# Fitting an antibody to a site that is both greasy and charged

How does a binder cover exposed hydrophobic side chains while satisfying the charges right beside them? That is the problem posed by a largely helical site on the DNA polymerase beta subunit of Thioalkalivibrio nitratireducens.

Target: MRNASTIDPHTRSALAAFEPLVRKRYGAHFAGMVLFGSRARGDHRPDSDADVAIFIDATDDPIREQMDIAEDAYQVFLDTGVLIQPWVFTGRPDAPCASPAEGLLNAVEEEGLLF

Starting antibody Fv: VH: QVQLVQSGAEVKKPGSSVKVSCKASGYTLTFHPMHWVRQAPGQGLEWIGYIFAFYGGEEYNQKFKDKATITADESTNTAYMELSSLRSEDTAVYYCARGGRSFHYWGQGTLVTVSS VL: DIQMTQSPSTLSASVGDRVTITCSASSSVRYLHWYQQKPGKAPKLLIYTTSNLASGVPARFSGSGSGTEFTLTISSLQPDDFATYYCHQTDGTPWTFGQGTKVEVK

The prefixes H: and L: mark the antibody's heavy and light chains, and target residues have none. Numbering runs sequentially along each chain. Every structure and binding change here is computed, not measured. Each candidate is compared with the current lead, initially the starting design.

## H:E59→I, H:G100→R, L:Y48→V

Q: H:E59 forms a salt bridge with R64, H:G100 grazes M67 and E71, and L:Y48 rests against Y74 and L78. What follows from isoleucine, arginine and valine, respectively?

A: Predicted binding is far weaker, with no reliable placement of the antibody. Arginine may not fit where glycine sits, but the mutations cannot be judged separately.

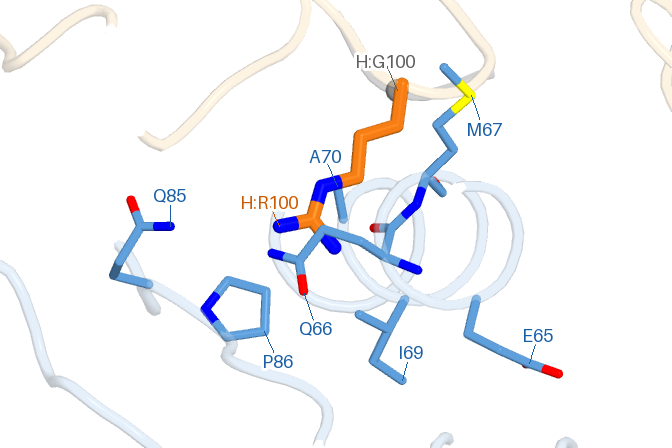
H:G100→R overlaid on the starting pose near Q66, M67 and A70, with the old side chain gray, the new one orange and target residues blue. Dashes in these pictures mark polar contacts in a single prediction; the description keeps to bonds found in a majority of the models.

## H:Y55→F

Q: This CDR-H2 tyrosine lies against I63 and Q66 and hydrogen-bonds to Q66. Does its hydroxyl matter?

A: Predicted affinity is essentially unchanged, so the lead stays. Phenylalanine keeps the packing and adds W87, perhaps offsetting the loss of that bond and of H:Y50's bond to R64.

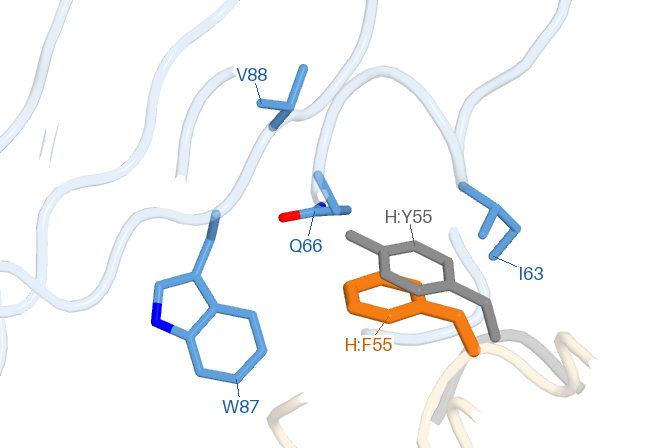
H:Y55→F beside I63, Q66 and W87.

## H:F31→H

Q: In CDR-H1, H:F31 leans on W87. How does a smaller, polar ring compare?

A: The predicted effect is positive, and this becomes the current lead. Histidine keeps W87 and adds a backbone hydrogen bond with Q85, although the H:Y55–Q66 bond and L:Y48–L78 contact lapse. A polar ring probably suits this mixed aromatic and amide patch.

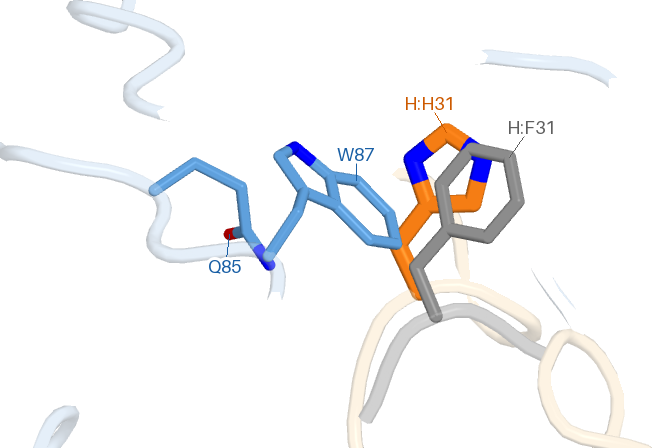
H:F31→H with Q85 and W87.

## H:F54→M, H:E59→D, H:H104→L

Q: H:F54 touches W87, A101 and L104, H:E59 pairs with R64, and H:H104 meets Y74. Can methionine, aspartate and leucine stand in?

A: Together they are expected to hurt badly. Methionine and leucine keep their neighbors, but the shorter aspartate misses R64, and H:H31 loses its Q85 bond. Lost polar contacts and flat rings may both contribute.

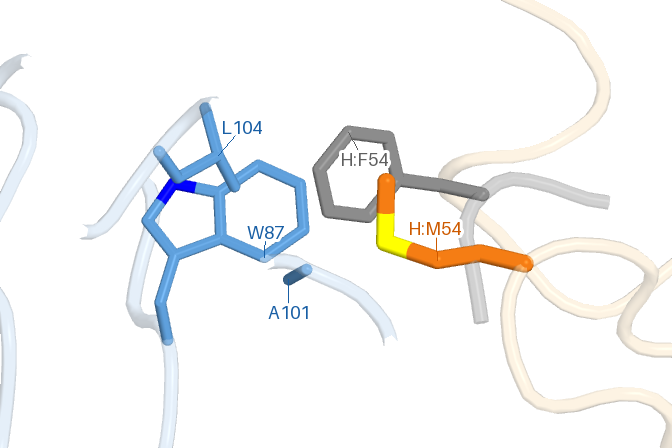
H:F54→M among W87, A101 and L104.

## H:Y50→F, H:F52→L, H:S102→R

Q: H:Y50 covers I63 and M67 and bonds to R64, H:F52 covers I63 and Q66, and H:S102 hydrogen-bonds to E71. What about phenylalanine, leucine and arginine here?

A: Predicted affinity is much lower, and no convincing complex emerges. Arginine complements E71 in charge but may be too bulky, though either CDR-H2 mutation could also be responsible.

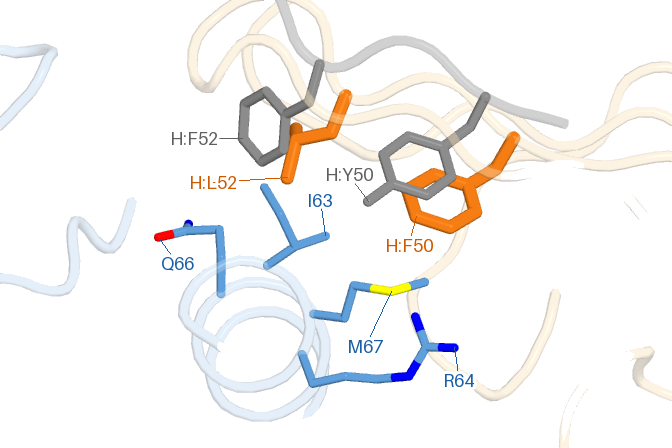
H:Y50→F and H:F52→L near I63, R64, Q66 and M67.

## L:Y48→K

Q: This framework tyrosine rests on Y74, near acidic E71. What does a positive charge do?

A: Predicted binding is weaker. Lysine still touches Y74, forms a salt bridge with E71 and bonds to Q75, while L:S55 loses its backbone bond with Y74. Exposed polar contacts pay a price for displacing water and may not make up for the ring.

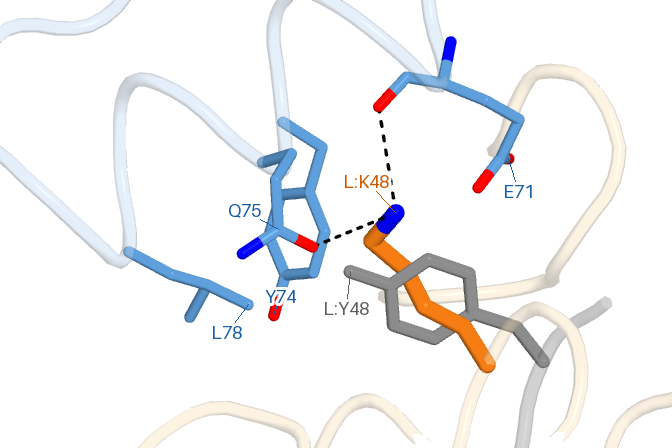
L:Y48→K with E71, Y74, Q75 and L78.

## L:G92→S

Q: This CDR-L3 glycine has no lasting contact with the target. Does serine change anything?

A: The predicted effect is neutral, and glycine stays. H:R101 gains packing against D68, but the serine itself engages nothing.

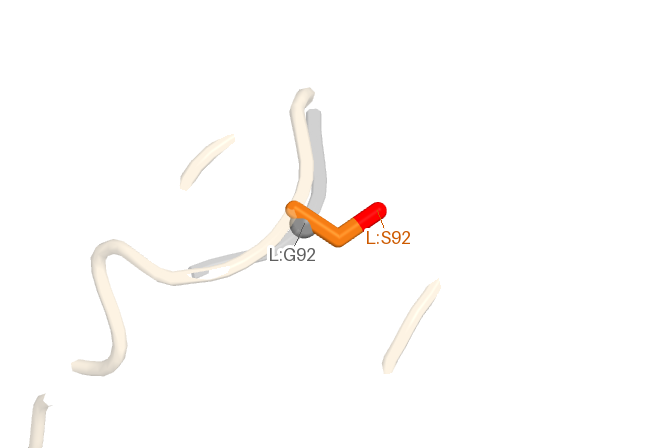
L:G92→S, with no target residue near enough to show.

## H:F54→Y

Q: H:F54 nestles among W87, A101 and L104. How is an added hydroxyl received?

A: Predicted affinity holds level, and the mutation is not kept. Tyrosine has the same partners, and H:Y55 picks up P100. The ring apparently does the work.

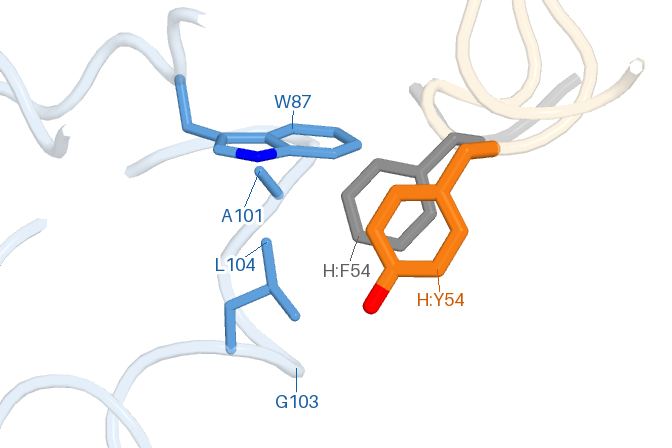
H:F54→Y among W87, A101, G103 and L104.

## H:H32→N, H:F52→S, H:S102→M

Q: H:H32 bonds to Q85, H:F52 spans I63 and Q66, and H:S102 bonds to E71. How do asparagine, serine and methionine fare?

A: The predicted effect is strongly negative. Asparagine switches to Q66, serine retains only I63, and methionine touches E71 without hydrogen bonding. Less hydrophobic cover and a less satisfied carboxylate are both plausible costs.

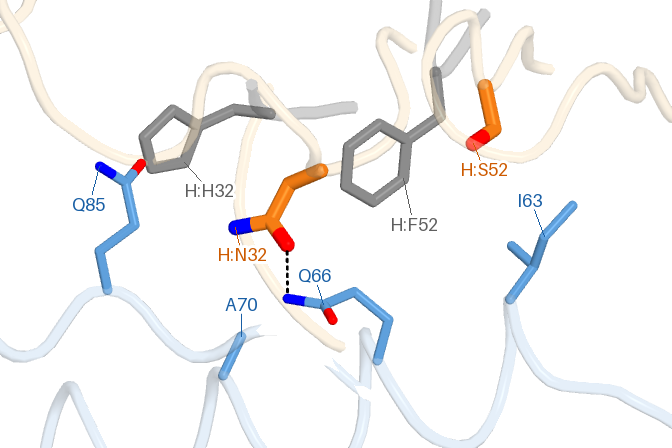
H:F52→S and H:H32→N near I63, Q66, A70 and Q85.

## H:F52→I

Q: Can isoleucine, also hydrophobic, take over this ring's contacts with I63 and Q66?

A: This mutation alone makes predicted binding far weaker, leaving the binding geometry uncertain. A branched side chain probably cannot replace the broad, flat ring, consistent with the candidates carrying leucine or serine here.

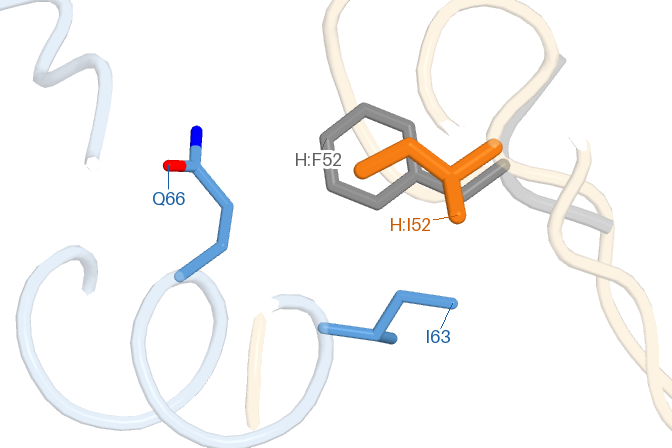
H:F52→I beside I63 and Q66.

## H:Y50→Q, L:L53→M, L:W95→M

Q: H:Y50 contacts I63, R64 and M67, L:W95 also presses on M67, and L:L53 skims L78. What if glutamine and methionines replace them?

A: Predicted affinity is sharply lower. H:Q50 and L:M95 only brush M67, H:P33 loses it, and L:M53 remains marginal. The likely cost is dismantling the enclosure around M67.

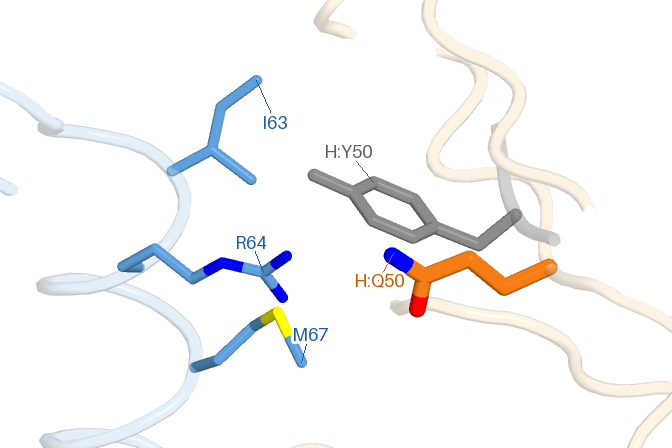
H:Y50→Q near I63, R64 and M67.

## H:R101→L, L:A54→G, L:T90→S

Q: H:R101 lies along M67 and E71 and pairs with D68, but sits near positively charged R64. L:A54 grazes Y74, and L:T90 has no steady partner. What do leucine, glycine and serine bring?

A: Predicted binding is stronger, and all three mutations enter the current lead. Leucine lies against R64, M67, D68 and E71, keeping the backbone bond with E71. L:S90 gains a backbone bond with R64, while L:G54 stays peripheral. Relieving charge repulsion may outweigh the lost salt bridges to D68 and from H:E59 to R64, though no mutation is isolated.

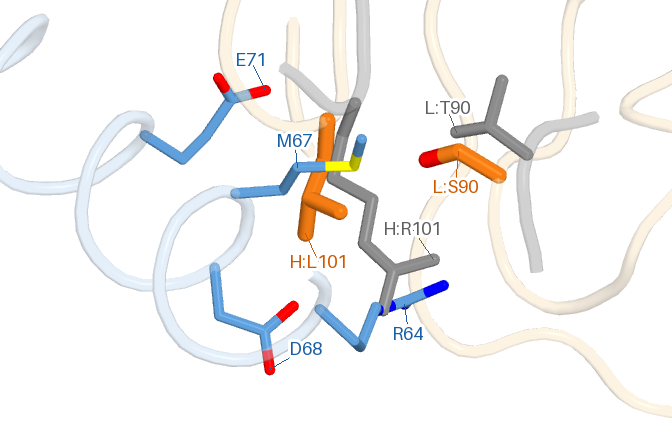
H:R101→L and L:T90→S with R64, M67, D68 and E71.

## H:G57→M, H:H104→W, L:N52→K

Q: H:G57 hardly reaches I63, H:H104 bonds to E71 and touches Y74, and L:N52 just brushes Q75. What happens with the larger methionine, tryptophan and lysine?

A: They are expected to help, and this candidate becomes the current lead. Methionine settles against I63, which H:Y50 relinquishes. Tryptophan spreads over A70, E71 and Y74 while still bonding to E71. Lysine forms a salt bridge with D72 and bonds to Q75. Broader coverage and matched charge probably share the credit.

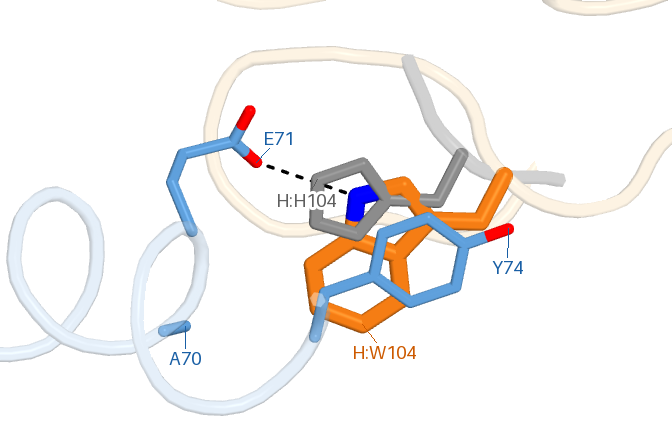
H:H104→W against A70, E71 and Y74.

## H:L101→F

Q: H:L101 fits against R64, M67, D68 and E71. How does a larger hydrophobic group compare?

A: The predicted effect is negative, so leucine stays. Phenylalanine keeps those contacts, but the L:K52–D72 salt bridge and L:S90–R64 bond disappear. The ring may nudge the light chain out of position.

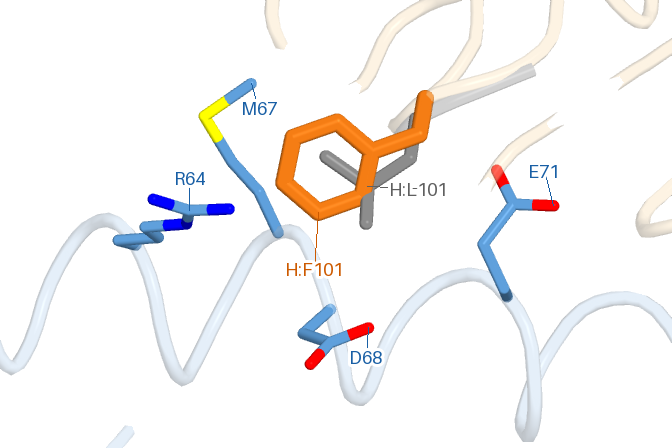
H:L101→F among R64, M67, D68 and E71.

## H:F54→V, H:S102→H, L:Y31→K

Q: H:F54 touches W87, A101 and L104, H:S102 bonds to E71, and L:Y31 bonds to R25 and D68. Where do valine, histidine and lysine take us?

A: Predicted affinity is lower. Lysine forms salt bridges with D68 and E71 but gives up R25, and valine reaches only W87. Histidine bonds to E71, yet the backbone bonds with E71 at heavy-chain positions 101 and 102 vanish. The new ion pairs apparently cannot cover these losses.

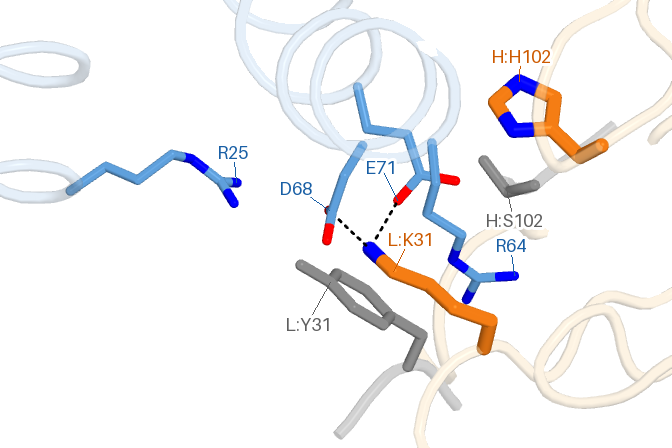
L:Y31→K and H:S102→H near R25, R64, D68 and E71.

## L:L53→A

Q: This CDR-L2 leucine only skims L78. What does trimming it do?

A: Predicted binding is about the same, and the lead stands. Alanine is equally marginal, suggesting this side chain contributes little.

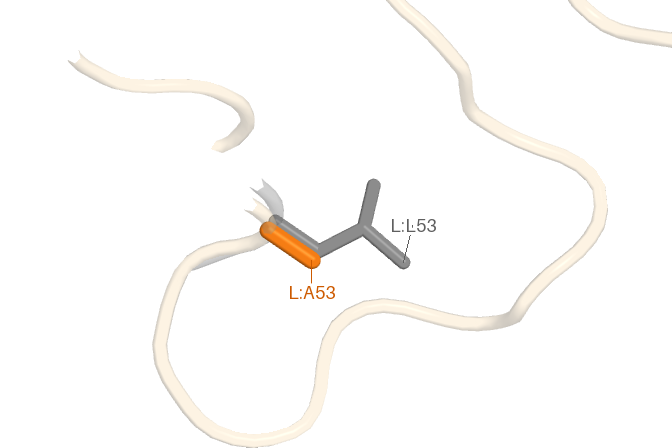
L:L53→A, with no target residue close enough to draw.

## The final design

The best design carries H:F31→H, H:G57→M, H:R101→L, H:H104→W, L:N52→K, L:A54→G and L:T90→S. Its interface is confidently modelled, and its predicted binding is far stronger than the starting design's.

Final sequence: VH: QVQLVQSGAEVKKPGSSVKVSCKASGYTLTHHPMHWVRQAPGQGLEWIGYIFAFYGMEEYNQKFKDKATITADESTNTAYMELSSLRSEDTAVYYCARGGLSFWYWGQGTLVTVSS VL: DIQMTQSPSTLSASVGDRVTITCSASSSVRYLHWYQQKPGKAPKLLIYTTSKLGSGVPARFSGSGSGTEFTLTISSLQPDDFATYYCHQSDGTPWTFGQGTKVEVK

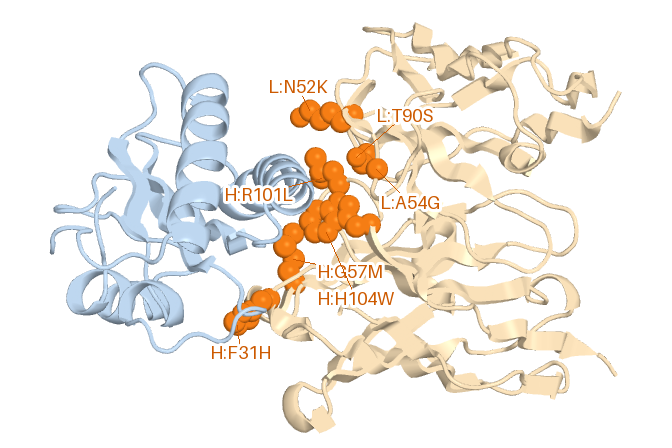
The whole final complex, with the target pale blue, the antibody pale orange and side chains that differ from the start as orange spheres.

## What this target wants

The predictions favor hydrophobic cover over I63 and M67, from H:F52, H:M57, H:P33, H:Y50 and L:W95, with the clearest evidence for the ring at H:F52. Around W87 they favor histidine at heavy-chain position 31 and either phenylalanine or tyrosine at 54 and 55, with H:H31 and H:H32 bonding to Q85. Y74 suits the aromatics L:Y48 and H:W104.

Along the charged stretch, the favored arrangement has neutral, medium-sized H:L101 beside R64, hydrogen bonds from H:S102 and H:W104 to E71, L:Y31 linking R25 and D68, and L:K52 facing D72. Several of these preferences rest on grouped mutations.

The predictions argue against stripping rings from H:F52 or the M67 enclosure, enlarging H:L101 to phenylalanine, and trading L:Y48 for a salt bridge. More tentatively, they disfavor bulk at H:G100 and H:S102.